# Nanobody against a bacterial four-helix bundle protein: working through the changes

The target is a four-helix bundle protein from bacteria, possibly one domain of a longer chain. The binder is a nanobody, numbered sequentially along the chain shown. Nothing here was measured in a lab: the structures and the binding outcomes are all computed.

Target: MAVRKLESLDAWRVAQELAYQAYVLTLEQGLAKHFALIDQVRRASLSVPANIAEGYALGTTLQFLRCLKLALGSTVELKSHLAVLRRLPIRLDSDVNAVITLSDRVARMIIGLIRSLGCRPR

Starting binder: QVQLVETGGGLVQPGGSLRLSCTASGFTFRFYLMTWYRQAPGKQRELVAVISSDGGDTNYTDSVRGRFTISRDNTKNMVYLQMNSLKPEDTAVYYCNVYSSDSWGQGTQVTVSS

Predicted starting complex, target first:
């Protein structure tokens, strides 16, 4: 790739926003006692942009593809946790549905990258 | 080697419109956030508009919001800037770029004068 800066890769930029919004969600007072759920949301959300960044830095298509698959897995895992969180009988000021929608957008971006890299001959 | 070729500039009267085009090559265009910048004589290059890789997010500097529209065609590797209600202060050389990249094209001159 001729473009080197991570910030130019839009999937990473949007994944960073996803991680931020998911993390901020876990700071809600209504979730304060839900330690296991909070931990899982934080871990999964931070893993998404981290795996994209690692794969981009490693420099080969095969390594990038592998890390993108890990990032996709973390994105789907995050969505699963948010779906559970949304159903809890607690009051939240944050818009959980907006975070879930953002996770769908990130997943589509990662899938697009995977498809393009998997279809590239040579 | 990132290559960016801007076209569509010209001389136009205040209140007029122009559509700028940028053809991109040398990188996988559809994965990257794209931008338009402009540089007026004696001034620093300034951000004008930005568009996300999928076209879902756009943003504009305040002086052009509501008058300019950034768009992209990922099948043609092109980014566009529709400029309406042009003002003399829009006079500048306009450049497209990959966000945060150091690679620049020659730009296209836009001149708004009566």
């Amino acid at each position: 790739m001729a473009v080197r800066k991570l910030e130019s890769l839009d999937a990473w930029r949007v994944a960073q926003e996803l991680a931020y919004q998911a993390y901020v969600l876990t700071l809600e007072q209504g979730l304060a006692k839900h330690f296991a759920l909070i931990d899982q949301v934080r871990r999964a959300s931070l893993s998404v942009p981290a795996n994209i960044a690692e794969g981009y830095a490693l420099g080969t298509t095969l390594q990038f593809l592998r890390c993108l698959k890990l990032a996709l897995g973390s994105t789907v895992e995050l969505k699963s946790h948010l779906a559970v969180l949304r159903r809890l009988p607690i009051r939240l000021d944050s818009d959980v549905n907006a975070v879930i929608t953002l996770s769908d957008r990130v997943a589509r971006m990662i899938i697009g990258l995977i498809r393009s890299l998997g279809c590239r001959p040579r | 080697q990132v290559q960016l070729v801007e076209t569509g500039g010209g001389l136009v009267q205040p209140g007029g419109s122009l559509r700028l085009s940028c053809t991109a090559s040398g990188f996988t265009f559809r994965f990257y956030l794209m931008t338009w910048y402009r540089q007026a004589p004696g001034k620093q290059r300034e951000l004008v508009a930005v568009i996300s890789s999928d076209g879902g997010d756009t943003n504009y500097t305040d002086s052009v919001r509501g008058r300019f529209t950034i768009s992209r065609d990922n099948t043609k590797n092109m980014v566009y800037l529709q400029m309406n209600s042009l003002k003399p202060e829009d006079t500048a050389v306009y450049y497209c770029n990959v966000y945060s990249s150091d690679s620049w094209g020659q730009g296209t001159q836009v001149t708004v004068s009566s």

In the starting model, all three CDRs touched the target. In CDR1, binder F31 packed against target G112, L113 and S116, Y32 reached M1, V3, L9 and Y56, and L33 lay against D10 and R13. In CDR2, S53 hydrogen-bonded to target D10, while D54 and D57 formed salt bridges with R105, D57 also pairing with R13. CDR3 sat near the target's first residues, with V98 on V3, Y99 on S8, and S100 and D102 at K5.

Each variant below was built on the best design so far and compared with it. Try guessing each result from the heading.

## D54->H + D57->E

D54->H + D57->E in the binder was predicted to weaken binding to the target. Both positions are in CDR2. Before the change, D54 and D57 each formed a salt bridge with target R105, and D57 also paired with R13. The model gave no reliable placement for the new side chains. Histidine gives up the negative charge that suited R105, which may have hurt; glutamate keeps it, so its share is unclear. The starting design stayed in place.

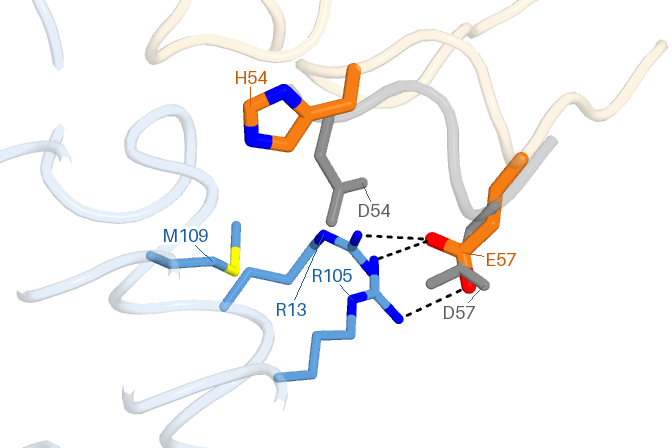
D54->H and D57->E near target R13, R105 and M109, with the old side chains gray, the new ones orange and the target blue. Only one of the repeated predictions is pictured each time, with dashes for its possible hydrogen bonds; only those that persist from model to model count as bonds in the text.

## S53->K + V98->L

With S53->K + V98->L, this binder was predicted to grip the target worse. S53, in CDR2, had hydrogen-bonded to target D10 through both its backbone and its side chain. V98, in CDR3, had packed on V3. The variant's contacts could not be modelled with confidence. Lysine is much bulkier than serine and may not have fitted so close a spot, but the two changes were not separated. Neither was kept.

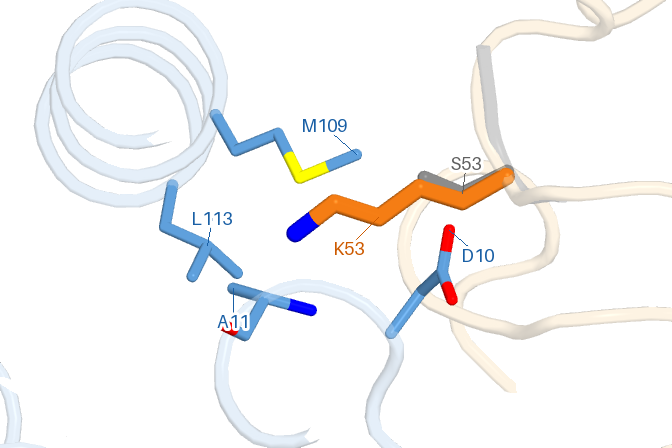
S53->K modelled in the earlier pose, near target D10, A11, M109 and L113.

## L33->G + V98->P

L33->G + V98->P in the binder was expected to lower affinity for the target. L33, in CDR1, had packed on target D10 and R13 and shared a backbone hydrogen bond with S8, while V98 covered V3. The new arrangement was too uncertain to read. Glycine has no side chain to fill leucine's place, a likely loss, though proline at 98 may have contributed. The starting design was still the one to beat.

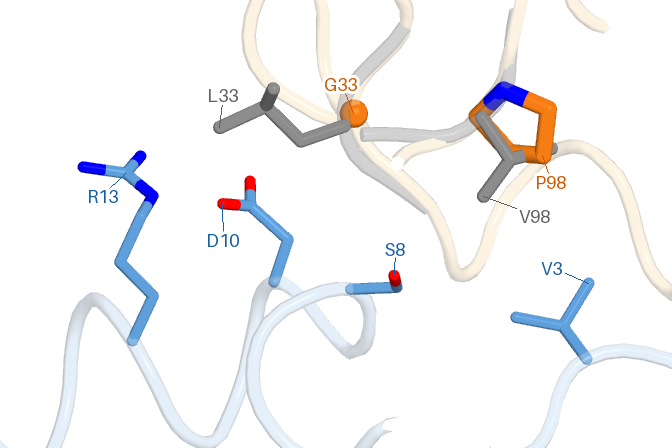
L33->G and V98->P modelled in the earlier pose, near target V3, S8, D10 and R13.

## D102->N

Re: D102->N on this binder, the prediction was that it binds the target about as well as the best design so far. D102, in CDR3, had formed a salt bridge with target K5. Asparagine is similar in size but uncharged, so that salt bridge could not survive, yet the computed effect was negligible. Perhaps this charge pair mattered little in the starting design. The change was not carried forward.

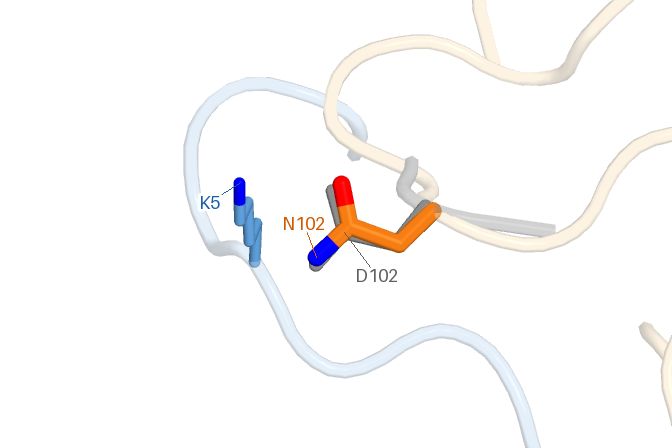
D102->N modelled in the earlier pose, near target K5.

## G56->S

According to the prediction, G56->S made the binder better at holding the target. G56, in CDR2, had only come near target R105. The new serine hydrogen-bonded to it, and binder D54 no longer sat close to the like-charged D10. A small polar side chain beside an arginine is a plausible source of the gain. S56 was carried forward as part of the new best design so far.

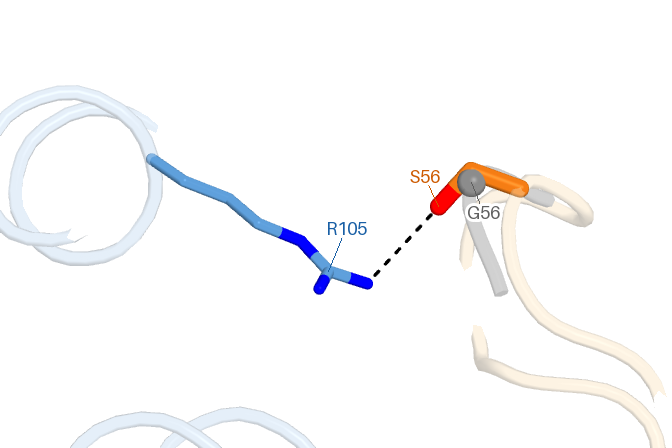
G56->S beside target R105.

## L33->I

L33->I in the binder was predicted to strengthen binding to the target, and by a large margin. Isoleucine kept what leucine had done in CDR1: packing on target D10 and R13, and the backbone hydrogen bonding with S8. The two side chains are the same size and equally greasy, differing only in where they branch. The listed contacts therefore don't explain so large a gain. I33 joined S56 in the best design so far.

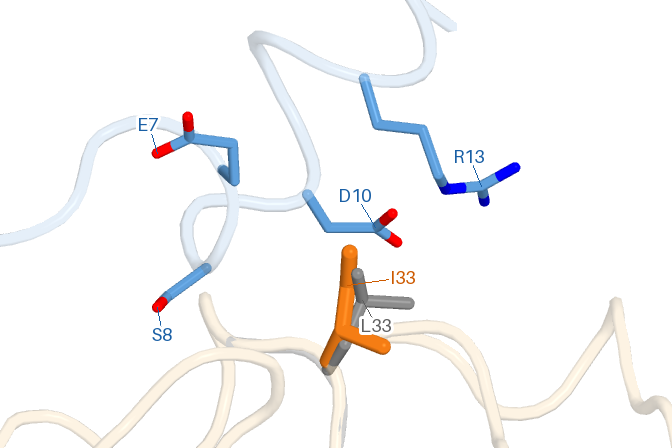
L33->I near target E7, S8, D10 and R13.

## D102->N, on the updated design

With D102->N, this binder was now predicted to grip the target far worse. The same change had been neutral on the starting design. Here D102 was merely near target K5, with no salt bridge, and N102 had no lasting contact at all. Losing a negative charge near a lysine may be part of it, but the contacts don't account for the size of the drop or for the contrast with the earlier result. D102 stayed.

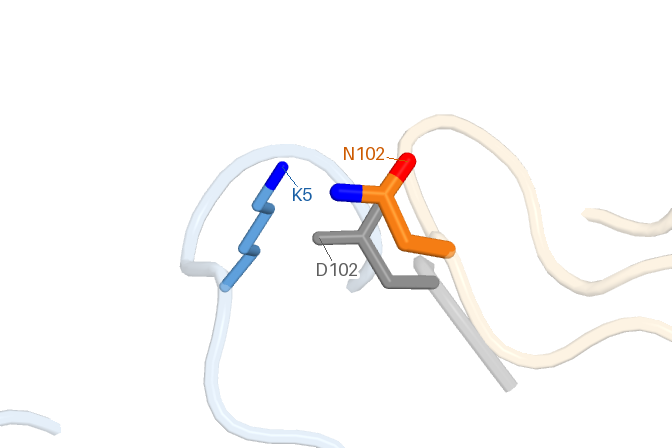
D102->N near target K5, on the updated design.

## R30->H + D57->N

R30->H + D57->N in the binder was expected to lower affinity for the target sharply. R30, in CDR1, had hydrogen-bonded to target S116, and D57 had bridged R13 and R105. No trustworthy pose came back for the replacements. Asparagine has no charge to offer two arginines, which probably hurt, though the histidine may share the blame. Both changes were dropped.

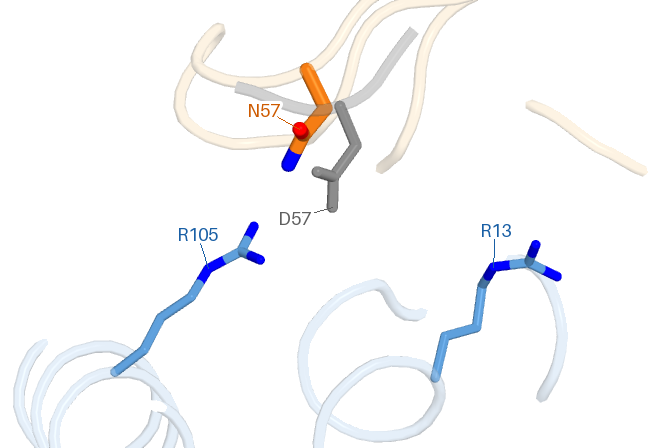
D57->N near target R13 and R105.

## S100->M

Re: S100->M on this binder, the prediction was much looser binding to the target. S100, in CDR3, had sat lightly beside target K5, E7 and S8. The larger methionine packed on K5, but elsewhere F31 lost its contact with G112, and D54 came back near the like-charged D10. One new contact from a bulky side chain may have cost more than it gave. S100 was retained.

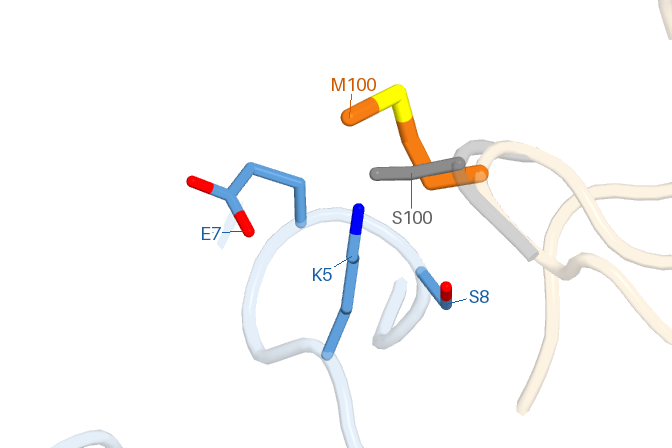
S100->M near target K5, E7 and S8.

## V98->I

According to the prediction, V98->I made the binder far worse at holding the target. V98, in CDR3, had been a light neighbour of target V3 and S8. Isoleucine packed on R4 instead. Around it, F27 and Y32 came off V3, and the backbone hydrogen bond from Y99 to S8 disappeared. The slightly larger side chain seems to have disturbed its neighbours. V98 remained.

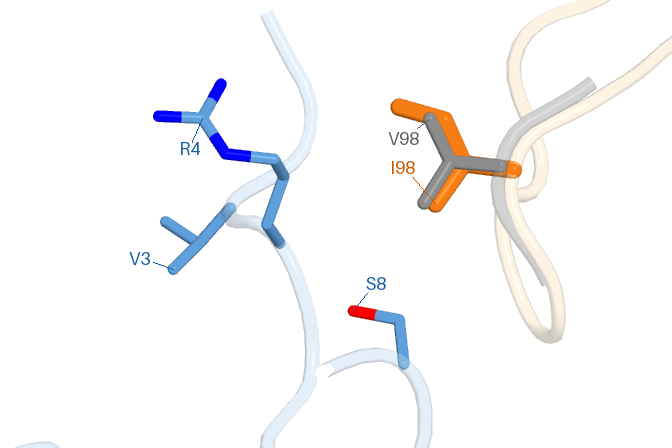
V98->I near target V3, R4 and S8.

## G26->S

G26->S in the binder was predicted to weaken binding to the target greatly. G26, at the start of CDR1, had made only slight contact with target A2, and S26 held no stable one. The visible losses were at its neighbours: F27 and Y32 both left V3, with Y32 moving to R4. Adding a side chain here may have shifted the loop. The glycine was kept.

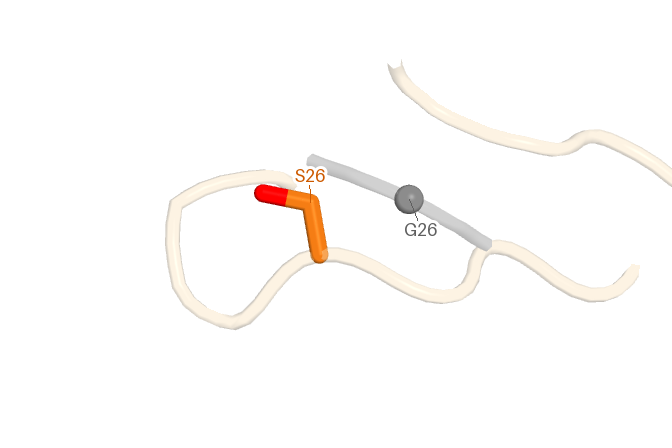
G26->S, with no target residue close enough to be drawn.

## D57->H + S100->V

With D57->H + S100->V, this binder was predicted to grip the target far worse. D57 had its salt bridges with target R13 and R105, and S100 sat lightly by K5, E7 and S8. The model did not settle on a position for either new residue. Histidine lacks aspartate's negative charge, a poor exchange beside two arginines, but valine's part can't be ruled out. Neither change went forward.

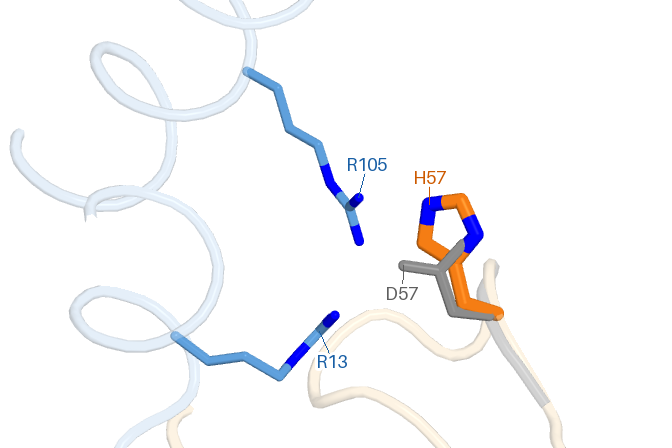
D57->H modelled in the earlier pose, near target R13 and R105.

## F31->E

F31->E in the binder was expected to lower affinity for the target severely. In CDR1, F31 had packed on target G112, L113 and S116 and shared a backbone hydrogen bond with D10. The glutamate's contacts could not be assigned. Here a single change was tested, and the likely reason is simple: a charged side chain replaced a greasy aromatic one, with an acidic residue nearby. F31 stayed.

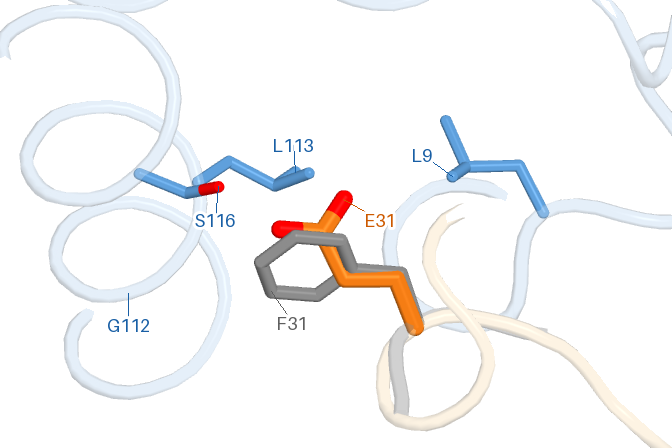
F31->E modelled in the earlier pose, near target L9, G112, L113 and S116.

## D54->Q + D57->S

Re: D54->Q + D57->S on this binder, the prediction was far looser binding to the target. D54 had paired with target R105, and D57 with both R13 and R105. The variant's own contacts were left unresolved. Both replacements are uncharged, so neither can form a salt bridge, and that shared loss is the probable cause. The pair of aspartates was restored.

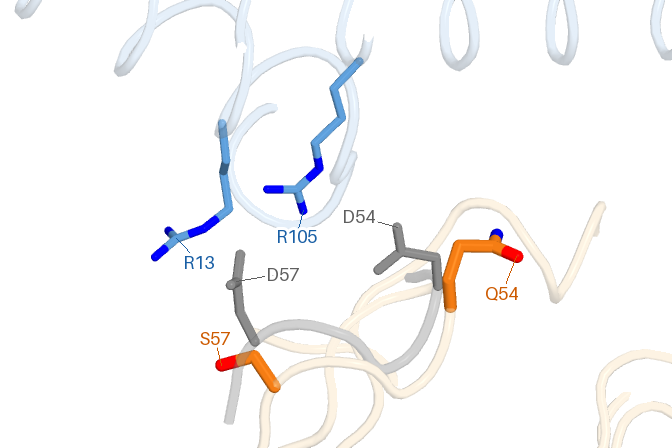
D54->Q and D57->S near target R13 and R105.

## T28->P + D54->E

According to the prediction, T28->P + D54->E made the binder better at holding the target. T28, in CDR1, had sat loosely near target S116, and P28 made no lasting contact. In CDR2, E54 kept the salt bridge with R105. Glutamate preserves the charge on a longer side chain, which fits the result, but the contacts don't show which change brought the gain. Both were carried forward into the new best design so far.

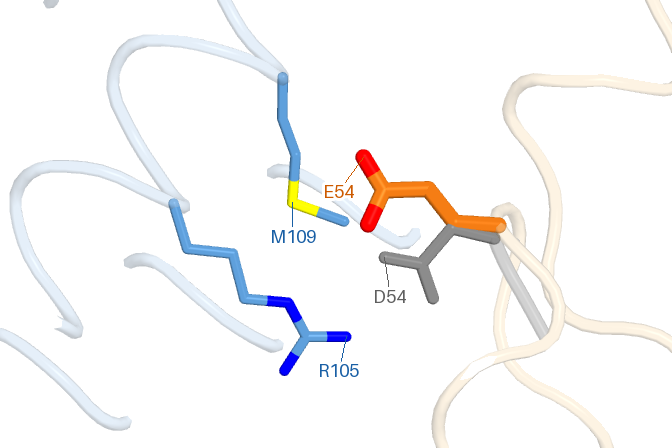
D54->E near target R105 and M109.

## S53->K + D57->Q

S53->K + D57->Q in the binder was predicted to weaken binding to the target heavily. S53 had hydrogen-bonded to target D10, and D57 had held R13 and R105. The new side chains had no dependable placement. Glutamine gives up the charge that paired with the arginines, and lysine brings bulk to a tight spot; either could be responsible. The variant was set aside.

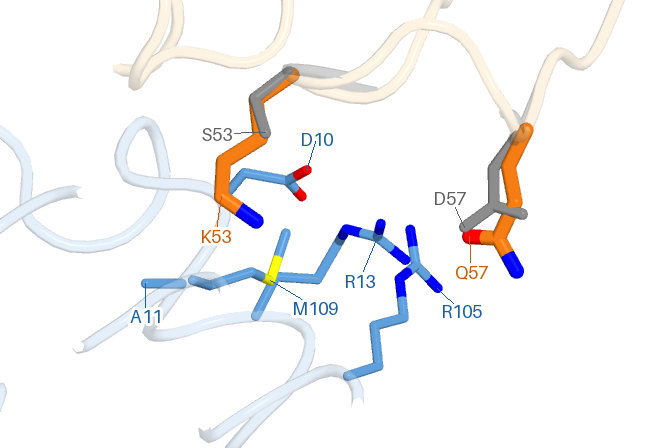
S53->K and D57->Q modelled in the earlier pose, near target D10, A11, R13, R105 and M109.

## F31->Y + S53->L

With F31->Y + S53->L, this binder was predicted to grip the target far worse. F31 had packed on target G112, L113 and S116, and S53 had hydrogen-bonded to D10. Again, the model offered no clear pose. Leucine cannot replace the serine side chain's hydrogen bond, a probable cost, while tyrosine's effect can't be separated from it. Neither change was kept.

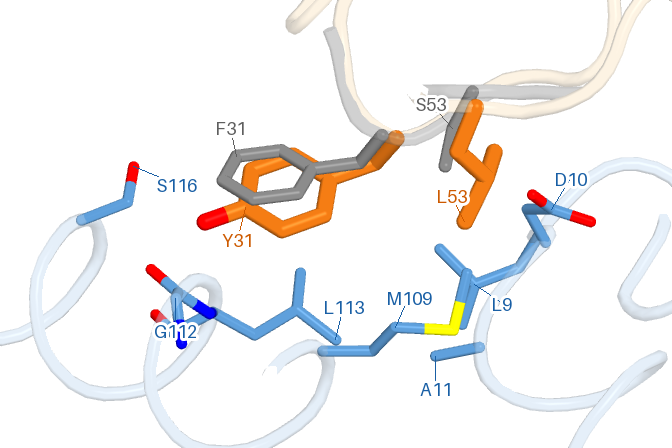
F31->Y and S53->L modelled in the earlier pose, near target L9, D10, A11, M109, G112, L113 and S116.

## The overall best design

The best design carries T28->P, L33->I, D54->E and G56->S, and is predicted to bind far better than the starting one.

Final binder: QVQLVETGGGLVQPGGSLRLSCTASGFPFRFYIMTWYRQAPGKQRELVAVISSEGSDTNYTDSVRGRFTISRDNTKNMVYLQMNSLKPEDTAVYYCNVYSSDSWGQGTQVTVSS

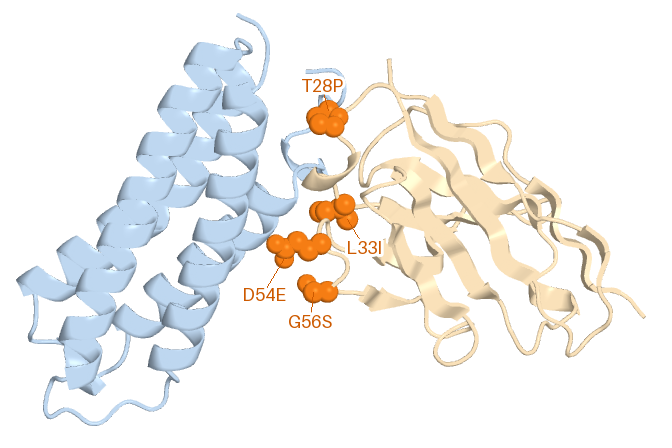
The whole final complex, with the target pale blue, the binder pale orange, and the side chains that differ from the start as orange spheres.

## What this target wants from a binder

The predictions favor a CDR2 that is acidic where it meets target R13 and R105. Position 54 did well as aspartate or glutamate, while variants with histidine or glutamine there lost. At 57, keep aspartate: every replacement lost, glutamate included, though always alongside another change. Serine at 56 adds a hydrogen bond to R105. Serine at 53 suits D10, and lysine and leucine both fared badly there, again only in pairs.

In CDR1, position 31 wants a greasy aromatic side chain against G112, L113 and S116. Glutamate clearly failed there, and tyrosine is unproven. Position 33 favors isoleucine over leucine, for reasons the contacts don't reveal. Y32 was never changed, and in the final model it packs on V3, S8 and L9 and hydrogen-bonds to Y56.

Some positions with few contacts of their own still look sensitive. Avoid adding bulk at G26, V98 or S100, and leave D102 alone, since its change to asparagine went from harmless to costly as the design around it changed.